Scientist: The binder covers a patch of strands and neighbouring loops on the bacterial tRNA methyltransferase TrmO. The target sequence is MDKELCIIGYVESSLTSKDEAPKMEDENAPQAMVRIDPVYRAAMQNLAPGDDVILLTWLHEANRSYLQVHPRGDVHREKRGVFSTRSPDRPNPIGIHRVTLLAVDNGEEPSILVDGIEALNGTPVLDIKPVARTYRSDEEL

The starting design, a 76-residue minibinder, is QKPKFALKSEEDAKRAFKAAFKKFEKSGSVERFIRLFKFLLEFYSGQEDELLEQFKKYVAKFGPEIREALLEALNQ

Computed backbone of the complex, before any changes:
Amino acid sequence: MDKELCIIGYVESSLTSKDEAPKMEDENAPQAMVRIDPVYRAAMQNLAPGDDVILLTWLHEANRSYLQVHPRGDVHREKRGVFSTRSPDRPNPIGIHRVTLLAVDNGEEPSILVDGIEALNGTPVLDIKPVARTYRSDEEL
Amino acid sequence: QKPKFALKSEEDAKRAFKAAFKKFEKSGSVERFIRLFKFLLEFYSGQEDELLEQFKKYVAKFGPEIREALLEALNQ
């Protein structure tokens, strides 16, 4: 069984270092292009400007040895298991970014333009998933 | 039969504008919206008149103070 992840593309951003990166999911994050490897061009069918999607990234600068972390890096807080946190420092440092597509170019060099993402320039992209409307729990009550 | 590259259509420009404007309605950030709008004007080359028409149409919802702030930021 094949267990290897395929990188489908890379982030192109003005953010070049950790010091420039906003906090994750910060609405002030800069717009960015995501370059998609042309072998995945067919998978981009039906993406359109205005779509909300989840980008899954590989946070390749994370420390993969941590199984517990202090919340938000605050050593005054009790350590928690990383799976109960959103810390990037975890065995598989997968970033989760909810973004809005502002453009889709499915031509010779496939790419998407996203409205804002905290990922640094060169961050590998693993997957794109639509934001699902799965259930209306408030109306059940 | 799919084209080899995506054309920068008027309809796509309108969708992009609407998405950026919806984010502005939630955030209230004039600076972020104008930055995105200026980027859309550059990216959707050839659709500037439509984007400006969308801007005028949607900005009309606001009172004069917000409209003037948006116009001033756009003209910088």

Colleague: Every structure here, and every gain, loss or tie, is a computational estimate rather than a measurement.

Scientist: The first step is p.Ala19Gly, in the binder's first helix, where alanine grazes target Gly50, Thr100 and Leu102. True or false: it would favor binding.

Colleague: True, by a large predicted margin, making this the running best. Glycine still brushes Gly50 and Thr100, but the pose shifts, and binder Phe5 now meets target Met33, Ala103 and Val104. Losing the methyl group may let the binder settle differently against the strands.

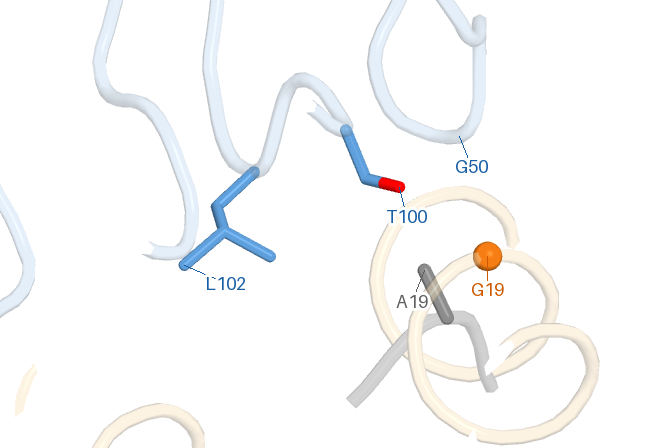
The site of p.Ala19Gly with target Gly50, Thr100 and Leu102; close-ups show old side chains gray, new ones orange and target residues blue. Each close-up shows one of several predicted models, with close polar atoms joined by dashes; the text goes by what most predictions agree on, which may be fewer bonds.

Scientist: How would p.Gly19Ala/p.Lys22Arg/p.Leu74Phe change engagement? Gly19 sits by target Gly50 and Thr100; the other two lack steady contacts.

Colleague: It greatly weakens predicted engagement, so it is dropped. Arg22 gains a salt bridge to target Asp52 and Phe74 gains nothing, while binder Lys23 and Phe39 lose some packing. Restoring the methyl at 19 is a plausible cause, given the previous step.

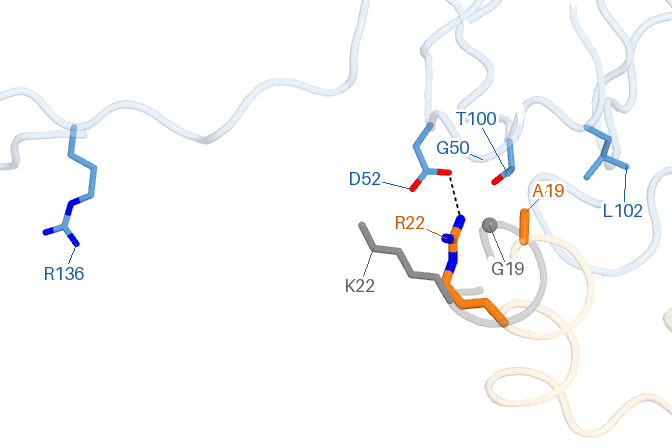
The sites of p.Gly19Ala/p.Lys22Arg with target Gly50, Asp52, Thr100 and Leu102.

Scientist: Predict the consequence of p.Lys22Tyr/p.Ser27Tyr, both in the first helix. Lys22 has no steady partner, and Ser27 skims target Glu27.

Colleague: Probably much weaker engagement, with no reliable placement of the binder. Two bulky rings might crowd the interface edge, but there are no contacts to confirm that.

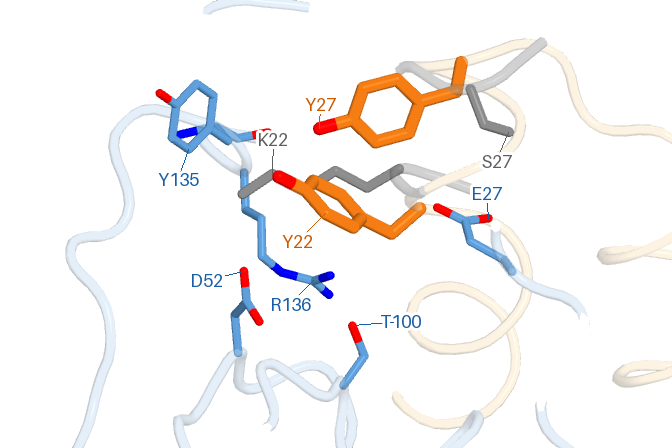
The sites of p.Lys22Tyr/p.Ser27Tyr with target Glu27, Asp52 and Thr100.

Scientist: True or false: p.Lys4Trp/p.Arg15Gln/p.Phe39Ser would favor binding. Lys4 lies against target Met33 and like-charged Arg35, Arg15 against target Pro49, and Phe39 against target Gln31, Leu102 and Leu113.

Colleague: False; predicted binding falls sharply and the pose becomes uncertain. Serine cannot cover two leucines as phenylalanine does, though any of the three changes could contribute.

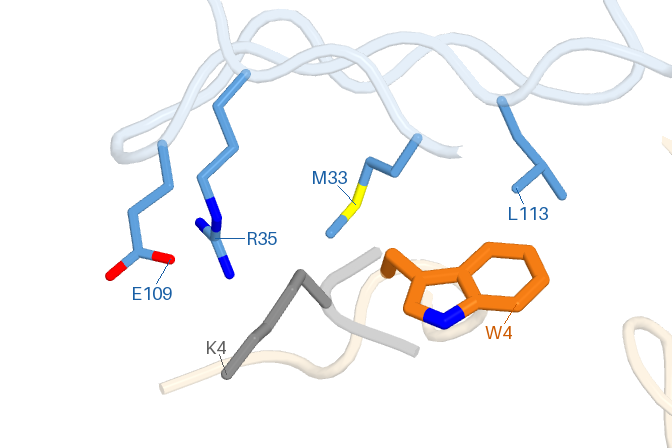
The p.Lys4Trp change, overlaid on the earlier pose, with target Met33, Arg35 and Leu113.

Scientist: How would p.Tyr44Met/p.Tyr58Ile affect engagement? Tyr44, in a loop, hydrogen-bonds to the backbone of target Leu102. Tyr58, in the third helix, has no steady target contact.

Colleague: Modelled engagement is far weaker, without a dependable pose. Methionine lacks the hydroxyl for that bond, and replacing Tyr58 might also disturb the binder's fold.

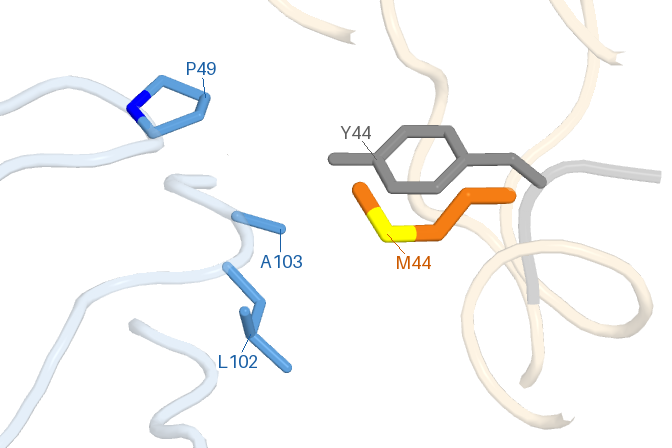
The site of p.Tyr44Met with target Pro49, Leu102 and Ala103.

Scientist: Predict the consequence of p.Leu36Met, in the second helix, where leucine rests against target Gln31 and Asp115.

Colleague: Probably weaker engagement. Methionine keeps both contacts and reaches target Leu102, but binder Lys23 loses its packing against target Thr100. The longer chain may nudge its neighbours, so an added contact need not help.

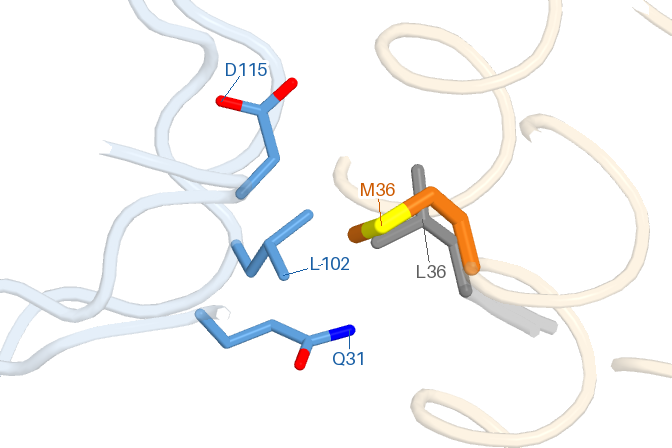
The site of p.Leu36Met with target Gln31, Leu102 and Asp115.

Scientist: True or false: p.Phe5Leu/p.Gly19Arg would favor binding. Phe5, in the N-terminal loop, spans target Met33, Ala103 to Asp105 and Ser111 to Leu113. Gly19 remains by target Gly50 and Thr100.

Colleague: False; it is expected to disfavor binding heavily, and no clear pose emerges. Leucine offers less surface, and arginine probably fits poorly where even alanine fares worse than glycine.

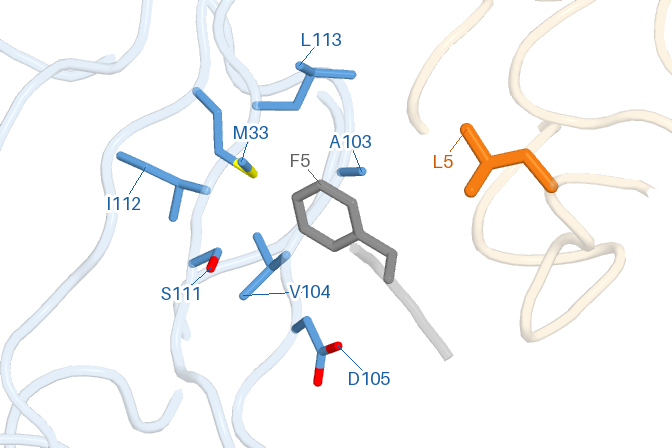
The p.Phe5Leu change, overlaid on the earlier pose, with target Met33, Ala103, Val104 and Leu113.

Scientist: How would p.Arg32Phe change engagement? This second-helix arginine leans on target Glu27.

Colleague: It severely weakens predicted engagement, leaving the placement unresolved. Removing a positive charge beside an acidic stretch may be costly in this background.

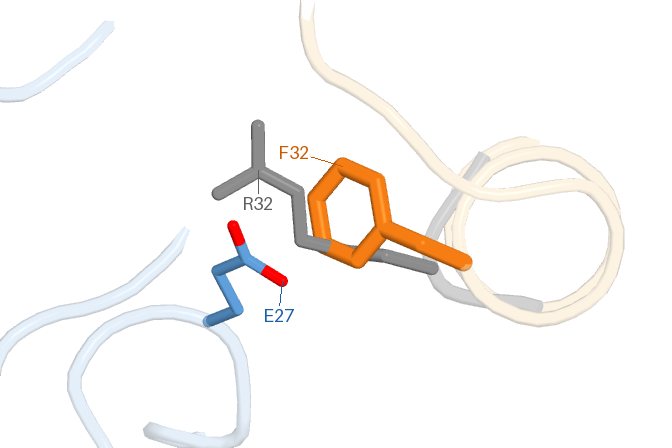
The p.Arg32Phe change, overlaid on the earlier pose, with target Glu27.

Scientist: Predict the consequence of p.Lys18Asn/p.Arg32Asn/p.Phe39Leu. Lys18 has no steady partner, Arg32 meets target Glu27, and Phe39 covers target Gln31, Leu102 and Leu113.

Colleague: Probably far weaker engagement, again without a trustworthy pose. The variant loses two positive charges and a central ring, and their effects cannot be separated.

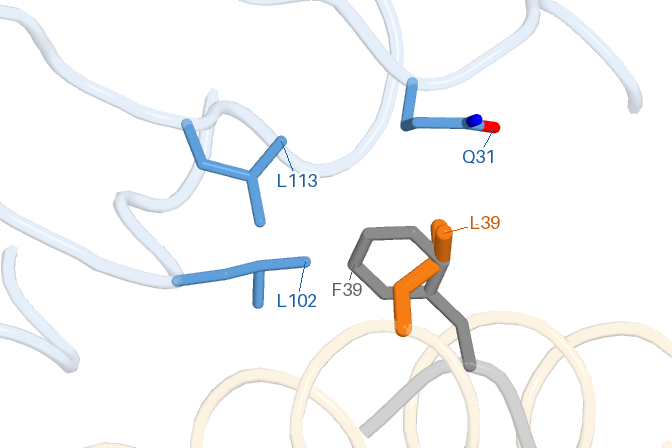
The site of p.Phe39Leu with target Gln31, Leu102 and Leu113.

Scientist: True or false: p.Ala20Asn/p.Ser27Val would favor binding. In the first helix, Ala20 lightly touches target Thr100, and Ser27 target Glu27.

Colleague: False; predicted binding is much worse, and the binder finds no convincing position. Asparagine may be too polar so near target Leu102, though valine could share the blame.

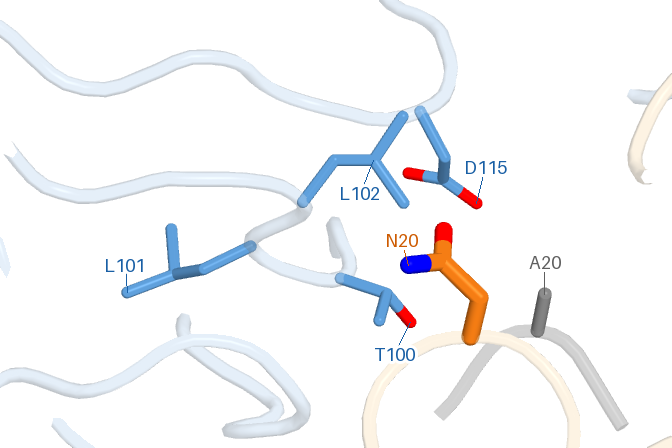
The p.Ala20Asn change, overlaid on the earlier pose, with target Thr100, Leu102 and Asp115.

Scientist: How would p.Phe43Leu change engagement? The ring, late in the second helix, contacts target Ala103 and Leu113.

Colleague: It weakens predicted engagement, so the p.Ala19Gly design remains the running best. Leucine keeps Leu113 but trades Ala103 for Leu102, and binder Phe5 loses target Ile112. New hydrogen bonds from binder Arg15 and Arg35 do not compensate, suggesting that the broad ring fills this patch better.

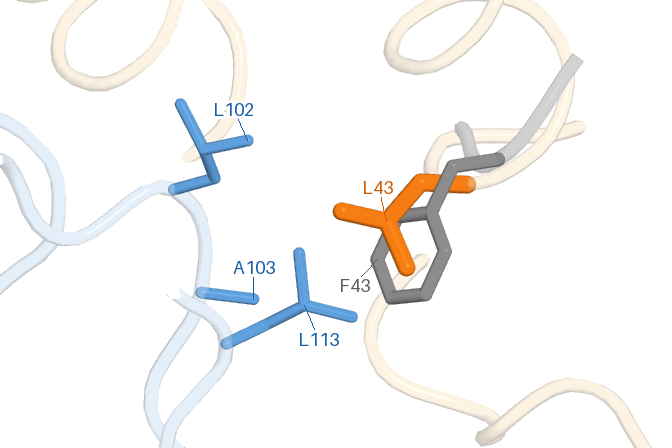
The site of p.Phe43Leu with target Leu102, Ala103 and Leu113.

Scientist: Predict the consequence of p.Ala6Ser/p.Lys26Arg/p.Arg32Phe. Ala6 grazes target Asp105, Lys26 sits near the like charge of target Arg98, and Arg32 lies against target Glu27.

Colleague: Probably stronger engagement, and all three enter the running best. Ser6 still grazes Asp105. Arg26 forms a salt bridge with target Asp52 and rests against Arg98, while Phe32 covers Glu27 and target Asp115. Binder Lys23 loses its hold on target Thr100. Since p.Arg32Phe alone fares badly, its effect depends on its companions; perhaps the new bridge steadies the pose.

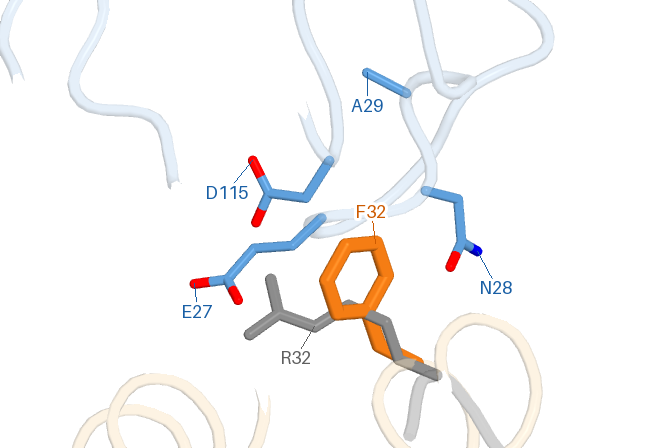
The site of p.Arg32Phe with target Glu27, Asn28, Ala29 and Asp115.

Scientist: True or false: p.Phe5Leu/p.Lys23Phe/p.Phe43Asn would favor binding. Phe5 spans the target strands, Lys23 forms a salt bridge with target Asp115, and Phe43 contacts target Ala103 and Leu113.

Colleague: False; the prediction is far worse, with no settled pose. Giving up two interface rings and a charge pair together probably removes too much support.

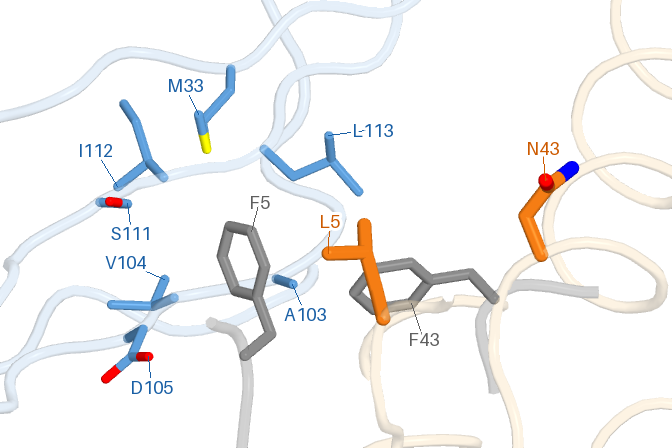
The p.Phe5Leu/p.Phe43Asn changes, overlaid on the earlier pose, with target Met33, Ala103 and Leu113.

Scientist: How would p.Phe5Met change engagement? The ring still reaches target Met33, Ala103 to Asp105 and Ser111 to Leu113.

Colleague: It weakens modelled engagement and is not kept. Methionine makes no steady contact, and binder Pro3 loses target Met33. A flexible chain seems less able than a flat ring to hold this loop down.

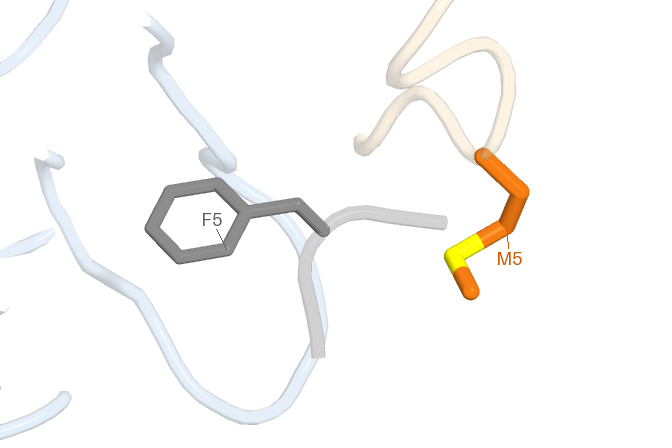
The site of p.Phe5Met, with the old binder overlaid on the new pose and no target residue near enough to draw.

Scientist: Predict the consequence of p.Ser29Asn/p.Leu36Asn. Ser29, in a loop, has no steady partner; Leu36 now contacts target Leu102 and Asp115.

Colleague: Probably stronger engagement, and both join the running best. Asn29 hydrogen-bonds to target Asn28, and Asn36 to target Gln31 while staying against Asp115. Binder Phe32 adds target Gly116, and binder Arg35 bonds to the Asp115 backbone. Small amides appear to suit this polar rim, although neither change is isolated.

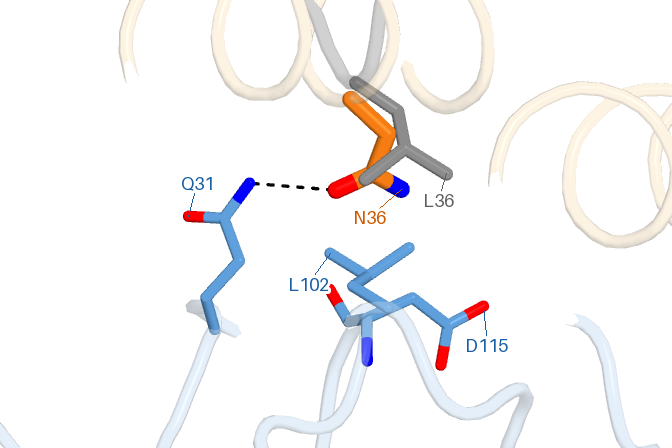
The site of p.Leu36Asn with target Gln31, Leu102 and Asp115.

Scientist: True or false: p.Arg15Trp/p.Arg26Gln/p.Arg35Val would favor binding. Arg15 touches target Pro49, and Arg26 pairs with target Asp52. Binder Arg35 lies against target Pro30 and hydrogen-bonds to the backbone of target Asn28, Ala29 and Asp115.

Colleague: False; expected binding drops steeply and the pose is unclear. Glutamine cannot form the salt bridge, nor valine's side chain those hydrogen bonds, which may explain the loss.

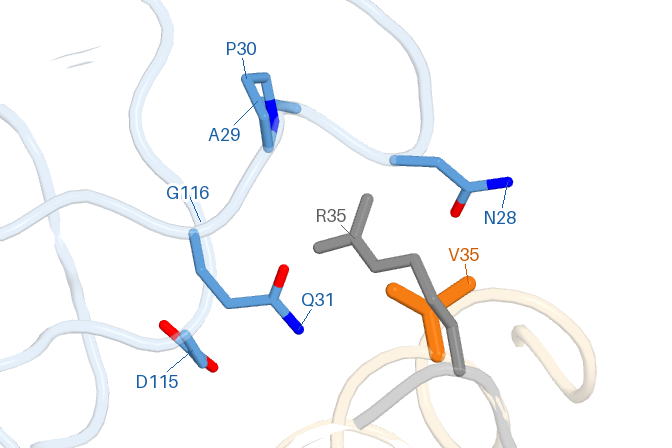
The p.Arg35Val change, overlaid on the earlier pose, with target Asn28, Ala29, Pro30 and Asp115.

Scientist: How would p.Phe5Met change engagement in the present running best? Here Phe5 contacts target Met33 and Ala103 to Asp105.

Colleague: It leaves predicted engagement about the same, and phenylalanine stays. Methionine again has no steady contact. Perhaps that costs less because the ring now covers less surface and the polar rim carries more of the load.

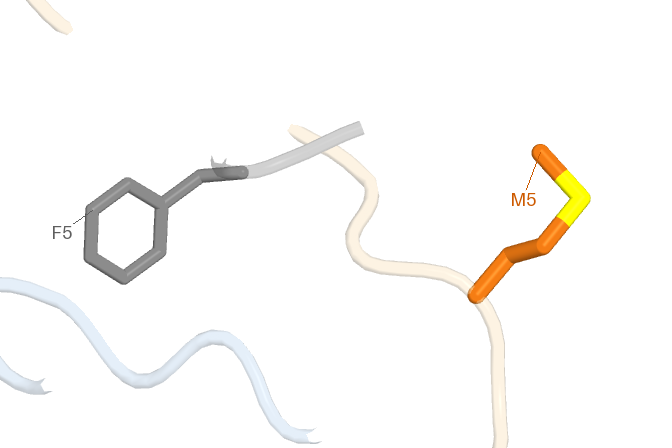
The site of p.Phe5Met, with the old binder overlaid on the new pose and no target residue within drawing range.

Scientist: Predict the consequence of p.Ala20Ile, where alanine just brushes target Thr100.

Colleague: Probably stronger engagement, giving a new running best. Isoleucine lightly touches Thr100 and target Leu102. Binder Lys23 regains its hydrogen bond to Thr100, and Asn36 replaces binder Arg35 in bonding to the target Asp115 backbone. With so little direct contact, the larger nonpolar chain may mainly help position its neighbours.

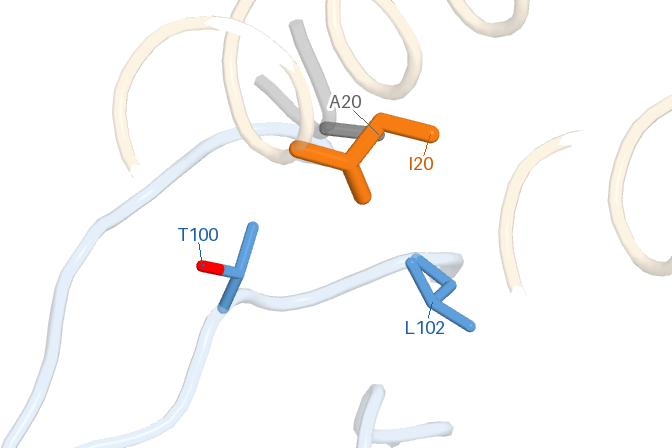
The site of p.Ala20Ile with target Thr100 and Leu102.

Scientist: Which design is best overall?

Colleague: That last one, which carries p.Ala6Ser/p.Ala19Gly/p.Ala20Ile/p.Lys26Arg/p.Ser29Asn/p.Arg32Phe/p.Leu36Asn. It is predicted to bind far better than the start, with a confidently modelled interface. Its sequence is QKPKFSLKSEEDAKRAFKGIFKKFERSGNVEFFIRNFKFLLEFYSGQEDELLEQFKKYVAKFGPEIREALLEALNQ

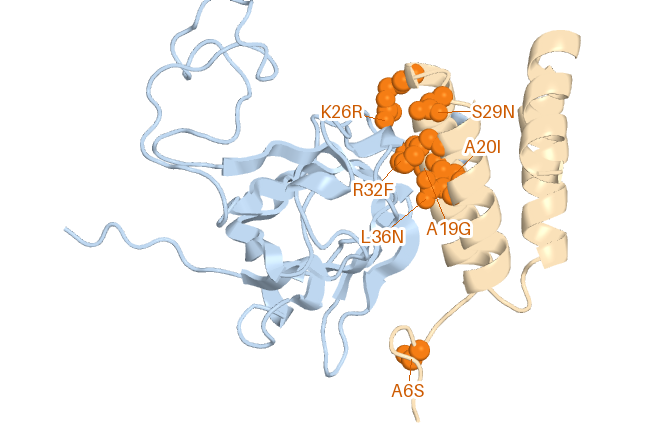
The final complex, with the target pale blue, the binder pale orange and side chains that differ from the start as orange spheres.

Scientist: So what does this target want from a binder?

Colleague: The predictions favor a hydrophobic centre with a polar rim. Binder Phe39 and Phe43 cover target Leu102, Ala103 and Leu113, with Ala16 and Leu40 also against Leu102 and Tyr44 bonding to its backbone. Phe5 extends the cover toward target Met33, though its importance varies with the background. In the first helix, they favor glycine at 19 and isoleucine at 20.

At the rim, they favor positive side chains at binder positions 23 and 26, pairing with target Asp115 and Asp52. Binder Asn29, Arg35 and Asn36 supply hydrogen bonds, in the final model to target Glu27, Ala29, Gln31 and Asp115. Phenylalanine at 32 is favored only alongside other changes.

They argue against a side chain at binder position 19, methionine at 36 and leucine at 43. Shrinking Phe39, replacing Tyr44 and stripping the rim's arginines also look risky, though that evidence comes mostly from combined changes.